Editing an antibody Fv against an At2g29880-like domain

The target is an At2g29880-like C-terminal domain-containing protein from Brassiceae, and the sequence shown may be one domain of it.

Target sequence: MIGVSTNFMNLMQQREERHQKEAEEREAEKRKNNVWDAIKEIPDLEQDICYDAVTEIHALKMKDVFLRMTVEERLGWIRRNV

The binder is an antibody Fv of 222 residues. Its residues are marked HC for the heavy chain and LC for the light chain, and are numbered sequentially along each chain, not by an antibody scheme.

Starting design: VH: EVQLVQSGPELKKPGASVKVSCKASGYTDTDDPVNWVRQAPGQGLEWMGWILILIGKPTYADDFKGRFVFSLDTSVSTAYLQISSLKAEDTAVYYCERGEEFSNWGQGTLVTVSS VL: DIQVTQSPSSLSASVGDRVTITCITSTDVELYINWYQQKPGKVPKLLISGATTLQPGVPSRFSGSGSGTDFTLTISSLQPEDVATYYCLQDIYLPFTFGQGTKVEIK

Here is the predicted structure of the unmutated complex.
């Protein structure tokens, strides 16, 4: 939302605040999105498979990559690597 | 910054049990595992396994399946290593470790098992 | 399990000498080798991560190289404070495995 009377300094401050807020939101979203919850979004996985997947994802350092995958990609990765 | 403080040294007889604690102070990422590493006197470092904090799932290296149990009490930010049916060969320093690339170590806990 | 073999098991060198320690893995671990220094009675200290990345506060005389299965830690000019045991660790494939260690002494 852009204010009607915003001068240049107020506009630059608003841009900086939006940048900071977006960075904070990304960090908060990463904390909310964890590997276990991402795996549980995949329907019909056996519990032991889910545990093995969490373990392999951490060992292979795939946490951030896995969280960026779609559910279909996650299932494919698990089928190939777990 | 995370500091790991382990419980003090233990002197035990064969057949007893011991529980080593590892308390984290400061902020910790719940996705980070807690690693346990053994070092027998005059010997090298040996990865025993880890426990994933988020789900409480331990993984043990083959030599540590059985008498060694990892556990957590997240209400006090503490991980535990319990060793049952202690043998003389369990005499070692036991380290907990948290962090990427094994970069953040507790001070170690000497467990001595002697008749 | 991935075997991680360090050589030599021990070495003795003079102050100012170039020292090399090797770490050979039984399977390709890409760049996932870390190097640690442990002085008697102290906890291990990370020196090099990812085969080549020098950690903050570690003197520049330490360097790491290699990829795949063959890795080297180099101390370009050995100093008295470098007397320690050095370990490599592969930290990508379970179970994670340390090399057996290399004890470095001054002549």
């Amino acid at each position: 939302m852009i204010g009607v009377s915003t001068n240049f300094m107020n506009l630059m401050q608003q841009r900086e605040e939006r940048h900071q807020k977006e960075a904070e939101e990304r960090e908060a979203e990463k904390r909310k999105n964890n590997v276990w919850d991402a795996i549980k979004e995949i329907p019909d996985l056996e519990q032991d498979i889910c545990y093995d997947a969490v373990t392999e994802i951490h060992a292979l350092k795939m946490k951030d990559v896995f969280l960026r995958m779609t559910v279909e990609e996650r299932l494919g990765w698990i089928r190939r690597n777990v | 910054e995370v500091q790991l403080v382990q419980s003090g040294p233990e002197l035990k007889k064969p057949g007893a049990s011991v529980k080593v604690s590892c308390k984290a102070s400061g902020y910790t990422d719940t996705d980070d595992p807690v690693n346990w590493v053994r070092q027998a006197p005059g010997q090298g470092l040996e990865w025993m396994g880890w426990i994933l904090i988020l789900i409480g799932k331990p993984t043990y290296a083959d030599d540590f399946k059985g008498r060694f149990v990892f556990s957590l009490d997240t209400s006090v930010s503490t991980a535990y290593l319990q060793i049952s049916s202690l043998k003389a060969e369990d005499t070692a320093v036991y380290y907990c470790e948290r962090g990427e690339e094994f970069s953040n170590w507790g001070q170690g806990t000497l467990v001595t098992v002697s008749s | 399990d991935i075997q991680v073999t360090q050589s030599p098991s021990s070495l003795s060198a003079s102050v100012g000498d170039r020292v090399t320690i090797t770490c050979i893995t039984s399977t390709d671990v890409e760049l996932y080798i870390n190097w640690y220094q442990q002085k008697p009675g102290k906890v291990p200290k990370l020196l090099i991560s990812g085969a080549t990345t020098l950690q903050p506060g570690v003197p520049s005389r330490f360097s790491g190289s290699g990829s795949g299965t063959d890795f080297t830690l180099t101390i370009s000019s050995l100093q008295p404070e470098d007397v320690a045991t050095y370990y490599c660790l592969q930290d990508i494939y379970l179970p994670f495995t340390f090399g057996q260690g290399t004890k470095v002494e001054i002549k």

However plausible they look, the structures and binding effects described here are all computed, not measured.

The starting design sits mainly on a largely helical stretch of the target, from Tyr51 to Lys63. CDR-H2 covers one end, where HC Trp50, Leu52, Ile55 and Lys57 together touch target Tyr51, Val54, Thr55, His58 and Ala59. HC Leu54 reaches across to target Asn34 and shares target Trp36 with HC Ile55. At the other end, LC Tyr32 and the CDR-L3 loop gather around target Ala59, Leu60 and Lys61. Salt bridges join HC Asp31 to target Lys63 and LC Asp91 to target Lys61. Each round makes one edit to the current lead, the best design so far, which at first is the starting design.

Round 1. The first edit is HC Trp50 to Val, in CDR-H2, where the tryptophan lies against target His58 and Ala59. The variant ranks lower than the current lead and is set aside. It has no reliable pose from which to read new contacts, but valine is probably too short to cover the surface that the indole ring reaches.

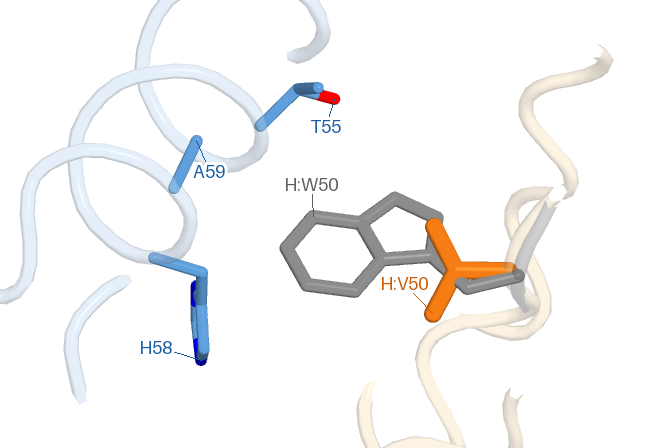
HC Trp50 to Val, with the old side chain in gray, the new one in orange, and target Thr55, His58 and Ala59 in blue. Each close-up shows one of several predicted models, with close polar atoms joined by dashes; the text counts only contacts that most of the models share.

Round 2. LC Ile92 to Arg changes a CDR-L3 residue that touches target Leu60 and Lys61. Predicted binding is weaker, so isoleucine stays. The placement of the variant is uncertain. Losing a branched hydrophobic group beside the leucine may be costly, and a positive charge near the lysine could add repulsion.

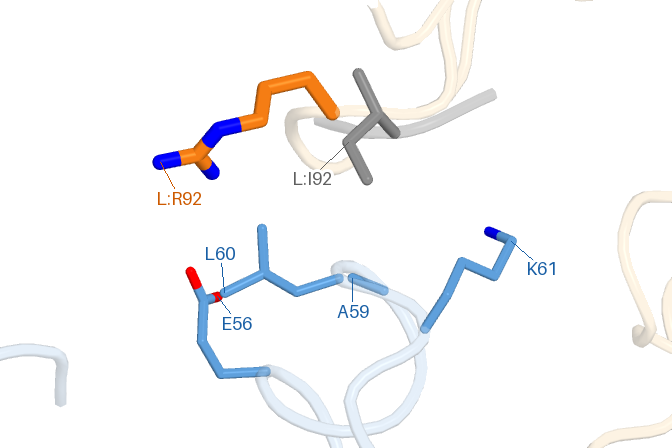
LC Ile92 to Arg, shown with target Glu56, Ala59, Leu60 and Lys61.

Round 3. HC Leu52 rests on target Val54, Thr55 and His58, and the edit is HC Leu52 to Ile. The two designs rank about the same, and the current lead keeps its leucine. Isoleucine touches the same three residues, which suggests that this spot accepts either branching pattern in a hydrophobic side chain of this size.

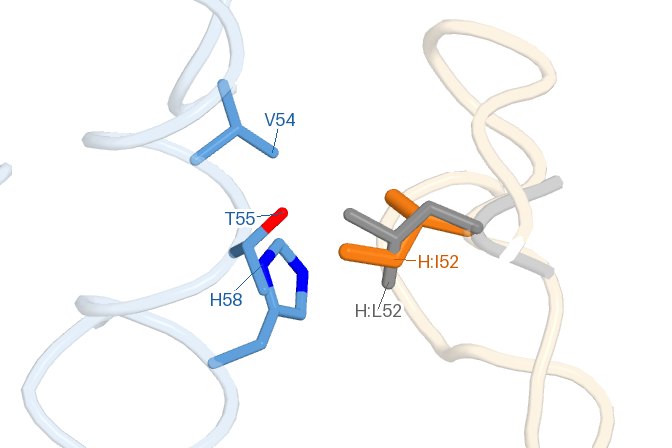
HC Leu52 to Ile, beside target Val54, Thr55 and His58.

Round 4. LC Phe96 to Trp enlarges a CDR-L3 ring that contacts target Ala59. This design ranks lower and is dropped. No dependable model of the complex emerges. Because alanine is so small, its partners must come close to the target backbone, and there may be no room for a double ring.

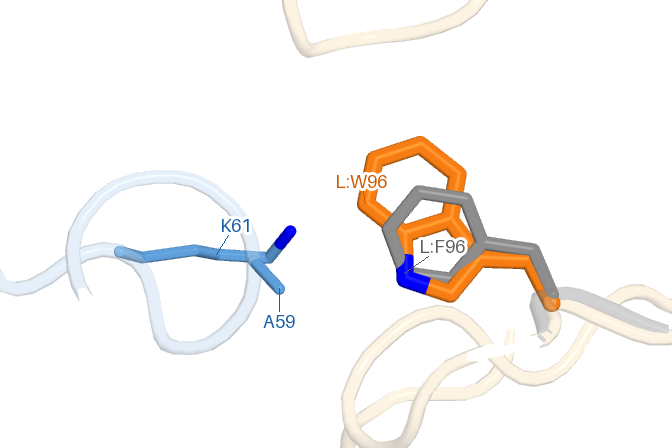
LC Phe96 to Trp, with target Ala59 and Lys61.

Round 5. LC Leu94 also touches target Ala59, and LC Leu94 to Gln gives it a polar side chain of similar size. The result is weaker predicted binding, and leucine is retained. Where the glutamine would sit is unclear. An amide that gives up water needs new hydrogen bonds, and the methyl group of alanine offers none, which may account for the loss.

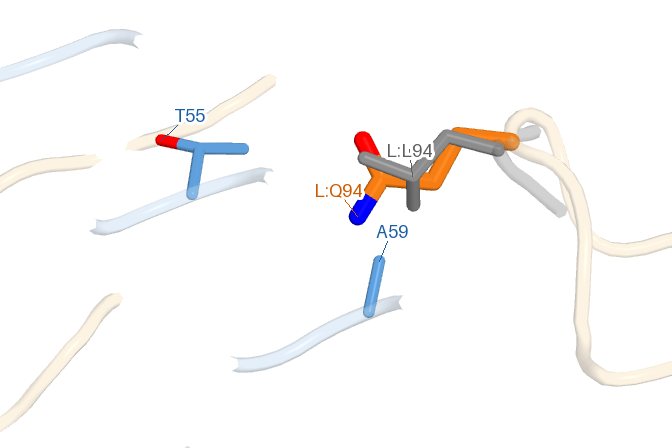
LC Leu94 to Gln, near target Thr55 and Ala59.

Round 6. HC Trp50 to Met puts a flexible chain in place of the ring lying on target His58 and Ala59. Predicted binding is essentially unchanged, and the edit is not carried forward. Methionine holds on to target His58 but not Ala59. Nearby, HC Pro33 gains a contact with target His58, while HC Asp31 loses its backbone hydrogen bond to that residue. Taken with round 1, this suggests that the position needs hydrophobic reach more than it needs an aromatic ring.

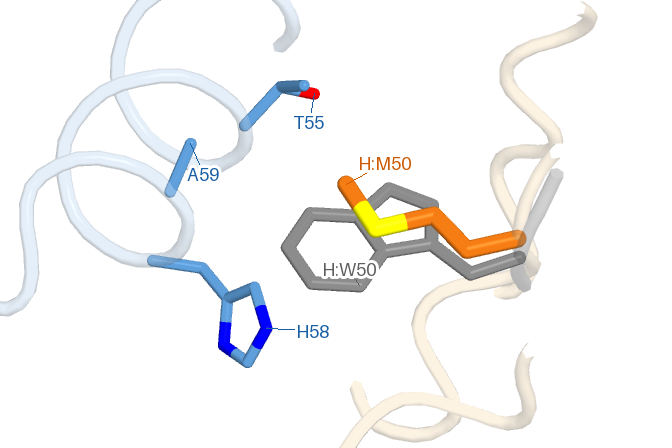
HC Trp50 to Met, shown with target Thr55, His58 and Ala59.

Round 7. HC Asp31 to Arg reverses a charge in CDR-H1. The aspartate lies against target Lys63, forms a salt bridge with it, and makes a backbone hydrogen bond to target His58. The variant ranks lower, leaving the current lead in place. Its pose is unresolved, but a likely cause is that an attractive charge pair becomes two neighboring positive charges.

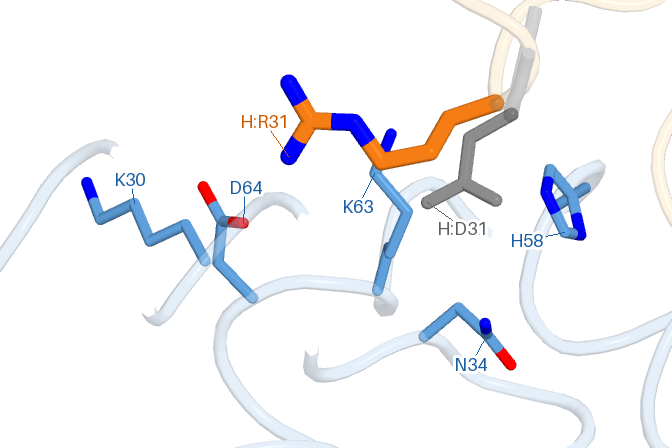
HC Asp31 to Arg, among target Lys30, Asn34, His58, Lys63 and Asp64.

Round 8. LC Ile92 to Ala trims the side chain touching target Leu60 and Lys61 to a methyl group. Predicted binding weakens, and the edit is discarded. The model gives no trustworthy contacts. Alanine adds no charge, so repulsion cannot explain both this result and round 2. The simpler inference is that the hydrophobic shape of isoleucine matters.

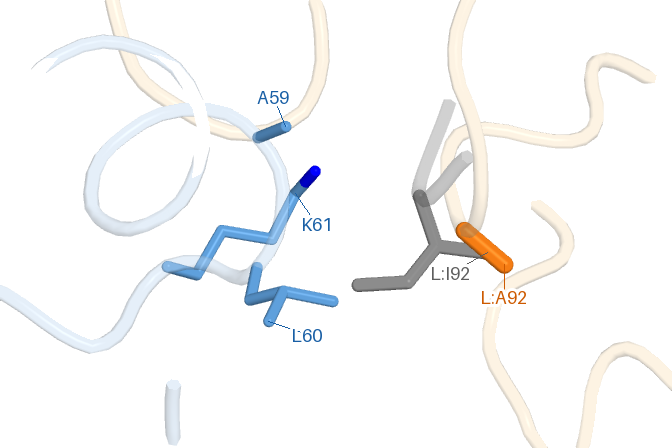
LC Ile92 to Ala, beside target Ala59, Leu60 and Lys61.

Round 9. Next along the loop, LC Tyr93 leans on target Leu60, and the edit is LC Tyr93 to Leu. It ranks lower than the current lead, so tyrosine remains. The variant cannot be placed with confidence. Two leucines are chemically compatible, so the loss may reflect the shape of the tyrosine or a role in supporting the loop.

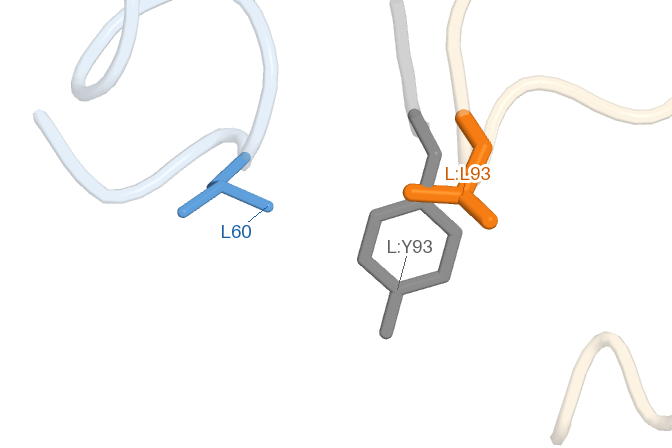
LC Tyr93 to Leu, with target Leu60.

Round 10. HC Asp31 to Ala makes a small, neutral residue of the aspartate that pairs with target Lys63 and has a backbone hydrogen bond to target His58. Predicted binding is weaker, and aspartate is kept. There is no firm pose to inspect. With both a neutral and a positive replacement falling behind, the negative charge itself probably contributes.

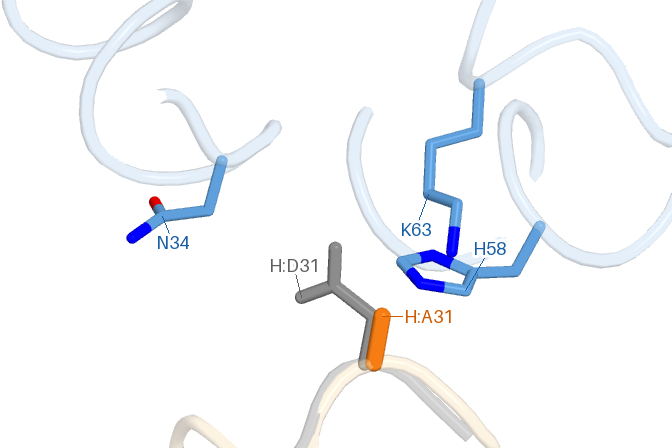
HC Asp31 to Ala, near target Asn34, His58 and Lys63.

Round 11. HC Ile55 to Val removes one carbon from a CDR-H2 side chain set against target Trp36, Tyr51 and Val54. The variant ranks higher and becomes the current lead. Valine touches the same three residues, so the contacts alone do not explain the gain. It may fit more easily beside the two aromatic rings while remaining hydrophobic and branched.

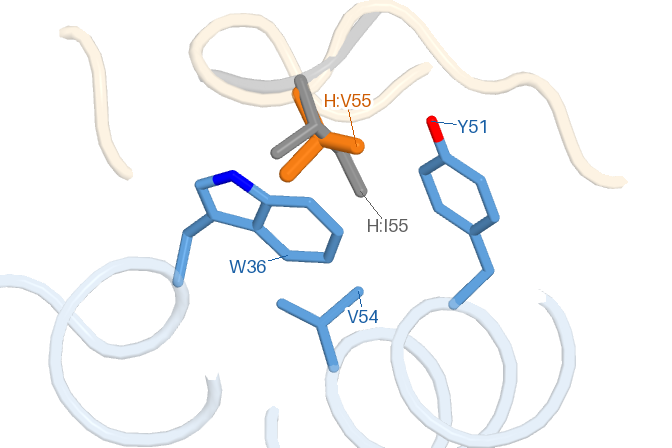
HC Ile55 to Val, shown with target Trp36, Tyr51 and Val54.

Round 12. With HC Val55 in place, the neighboring HC Leu54 touches target Asn34, and the edit is HC Leu54 to Ile. Predicted binding is far weaker, so leucine stays. No convincing pose is available to explain so large a drop. Isoleucine branches closer to the backbone, which could disturb the shape of the loop. The same swap is neutral in round 3, a reminder that how conservative an edit is depends on where it falls.

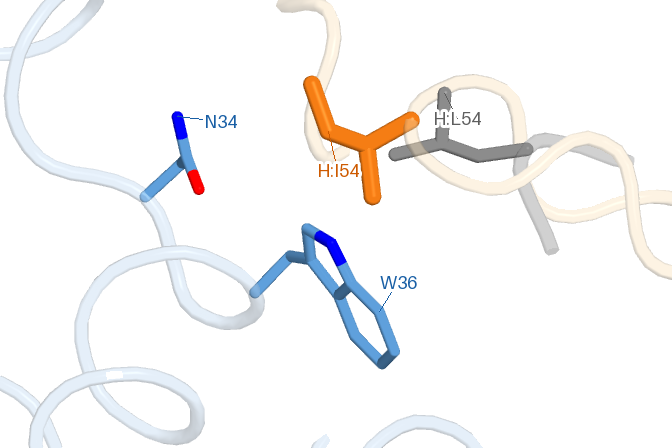
HC Leu54 to Ile, beside target Asn34 and Trp36.

Round 13. LC Tyr93 to Trp brings a larger aromatic group to the position touching target Leu60. This variant ranks lower and is not kept. Tryptophan still meets target Leu60, but target Lys61 loses both its salt bridge with LC Asp91 and its contact with LC Ile92. The bigger ring plausibly shifts the loop. Together with round 9, this points to a preference for the size and shape of tyrosine.

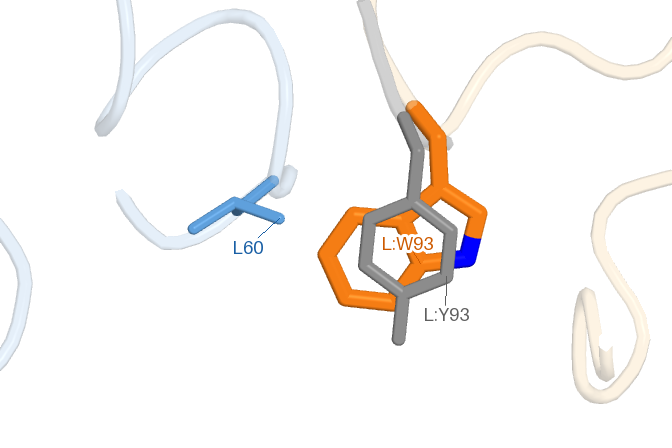
LC Tyr93 to Trp, with target Leu60.

Round 14. HC Phe102 to Lys alters a CDR-H3 residue that has no consistent contact with the target. Predicted binding comes out weaker, and phenylalanine is retained. Lysine makes no lasting contact either, yet the variant loses the current lead's salt bridges from HC Asp32 to target Lys63 and from LC Asp91 to target Lys61. LC Ile92 also parts from target Lys61. The effect appears indirect: the ring may support the surrounding loops, or the added positive charge may be unfavorable opposite the target's lysines.

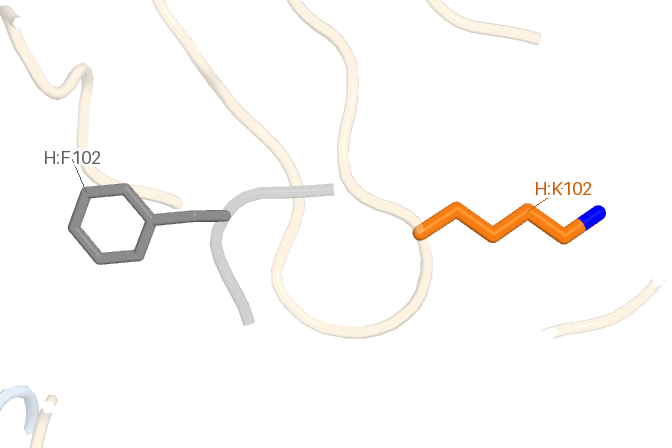
HC Phe102 to Lys, with no target residue close enough to be drawn.

Round 15. HC Lys57 to Tyr changes the CDR-H2 residue lying against target Tyr51. The variant ranks far higher and becomes the current lead. The new tyrosine has the same partner, so the size of the gain is not evident from the contacts. An aromatic ring probably offers target Tyr51 a broader, more rigid surface than lysine does, and removing a charge from the interface may also help.

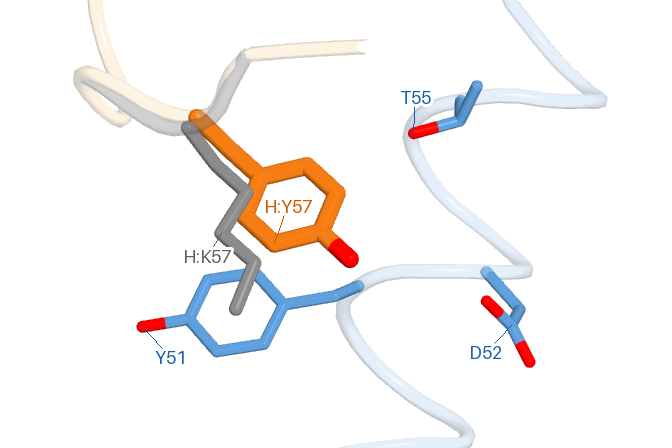
HC Lys57 to Tyr, near target Tyr51, Asp52 and Thr55.

The best design overall carries two edits, HC Ile55 to Val and HC Lys57 to Tyr. It ranks far higher than the starting design, and its interface is predicted with confidence.

Final design: VH: EVQLVQSGPELKKPGASVKVSCKASGYTDTDDPVNWVRQAPGQGLEWMGWILILVGYPTYADDFKGRFVFSLDTSVSTAYLQISSLKAEDTAVYYCERGEEFSNWGQGTLVTVSS VL: DIQVTQSPSSLSASVGDRVTITCITSTDVELYINWYQQKPGKVPKLLISGATTLQPGVPSRFSGSGSGTDFTLTISSLQPEDVATYYCLQDIYLPFTFGQGTKVEIK

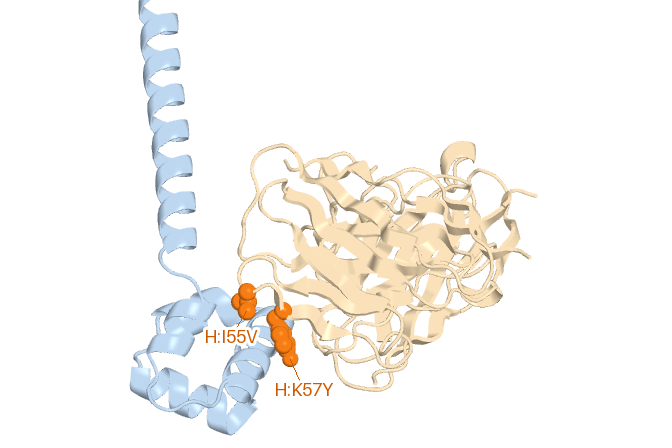
The whole final complex, with the target in pale blue, the binder in pale orange, and the changed side chains, HC Val55 and HC Tyr57, as orange spheres.

Against this target, the predictions favor a binder that meets the aromatic patch of target Trp36 and Tyr51 with a compact hydrophobic side chain at HC 55 and a tyrosine at HC 57. Around target His58 and Ala59, they favor a long hydrophobic residue at HC 50, either tryptophan or methionine, and accept leucine or isoleucine at HC 52. Opposite target Asn34, they strongly prefer leucine to isoleucine at HC 54.

Over target Ala59, Leu60 and Lys61, the favored surface is closely fitted and mostly nonpolar: LC Ile92, Tyr93, Leu94 and Phe96 each outrank every replacement tried. The target's lysines are met by acidic residues, with HC Asp31 and Asp32 at target Lys63 and LC Asp91 at target Lys61, although only HC Asp31 is tested directly.

The predictions argue against positive charge at HC 31, HC 102 or LC 92, a small side chain at HC 50 or LC 92, a polar one at LC 94, and tryptophan at LC 93 or LC 96. Overall, they favor preserving the salt bridges and the CDR-L3 surface while refining how CDR-H2 fits around target Tyr51.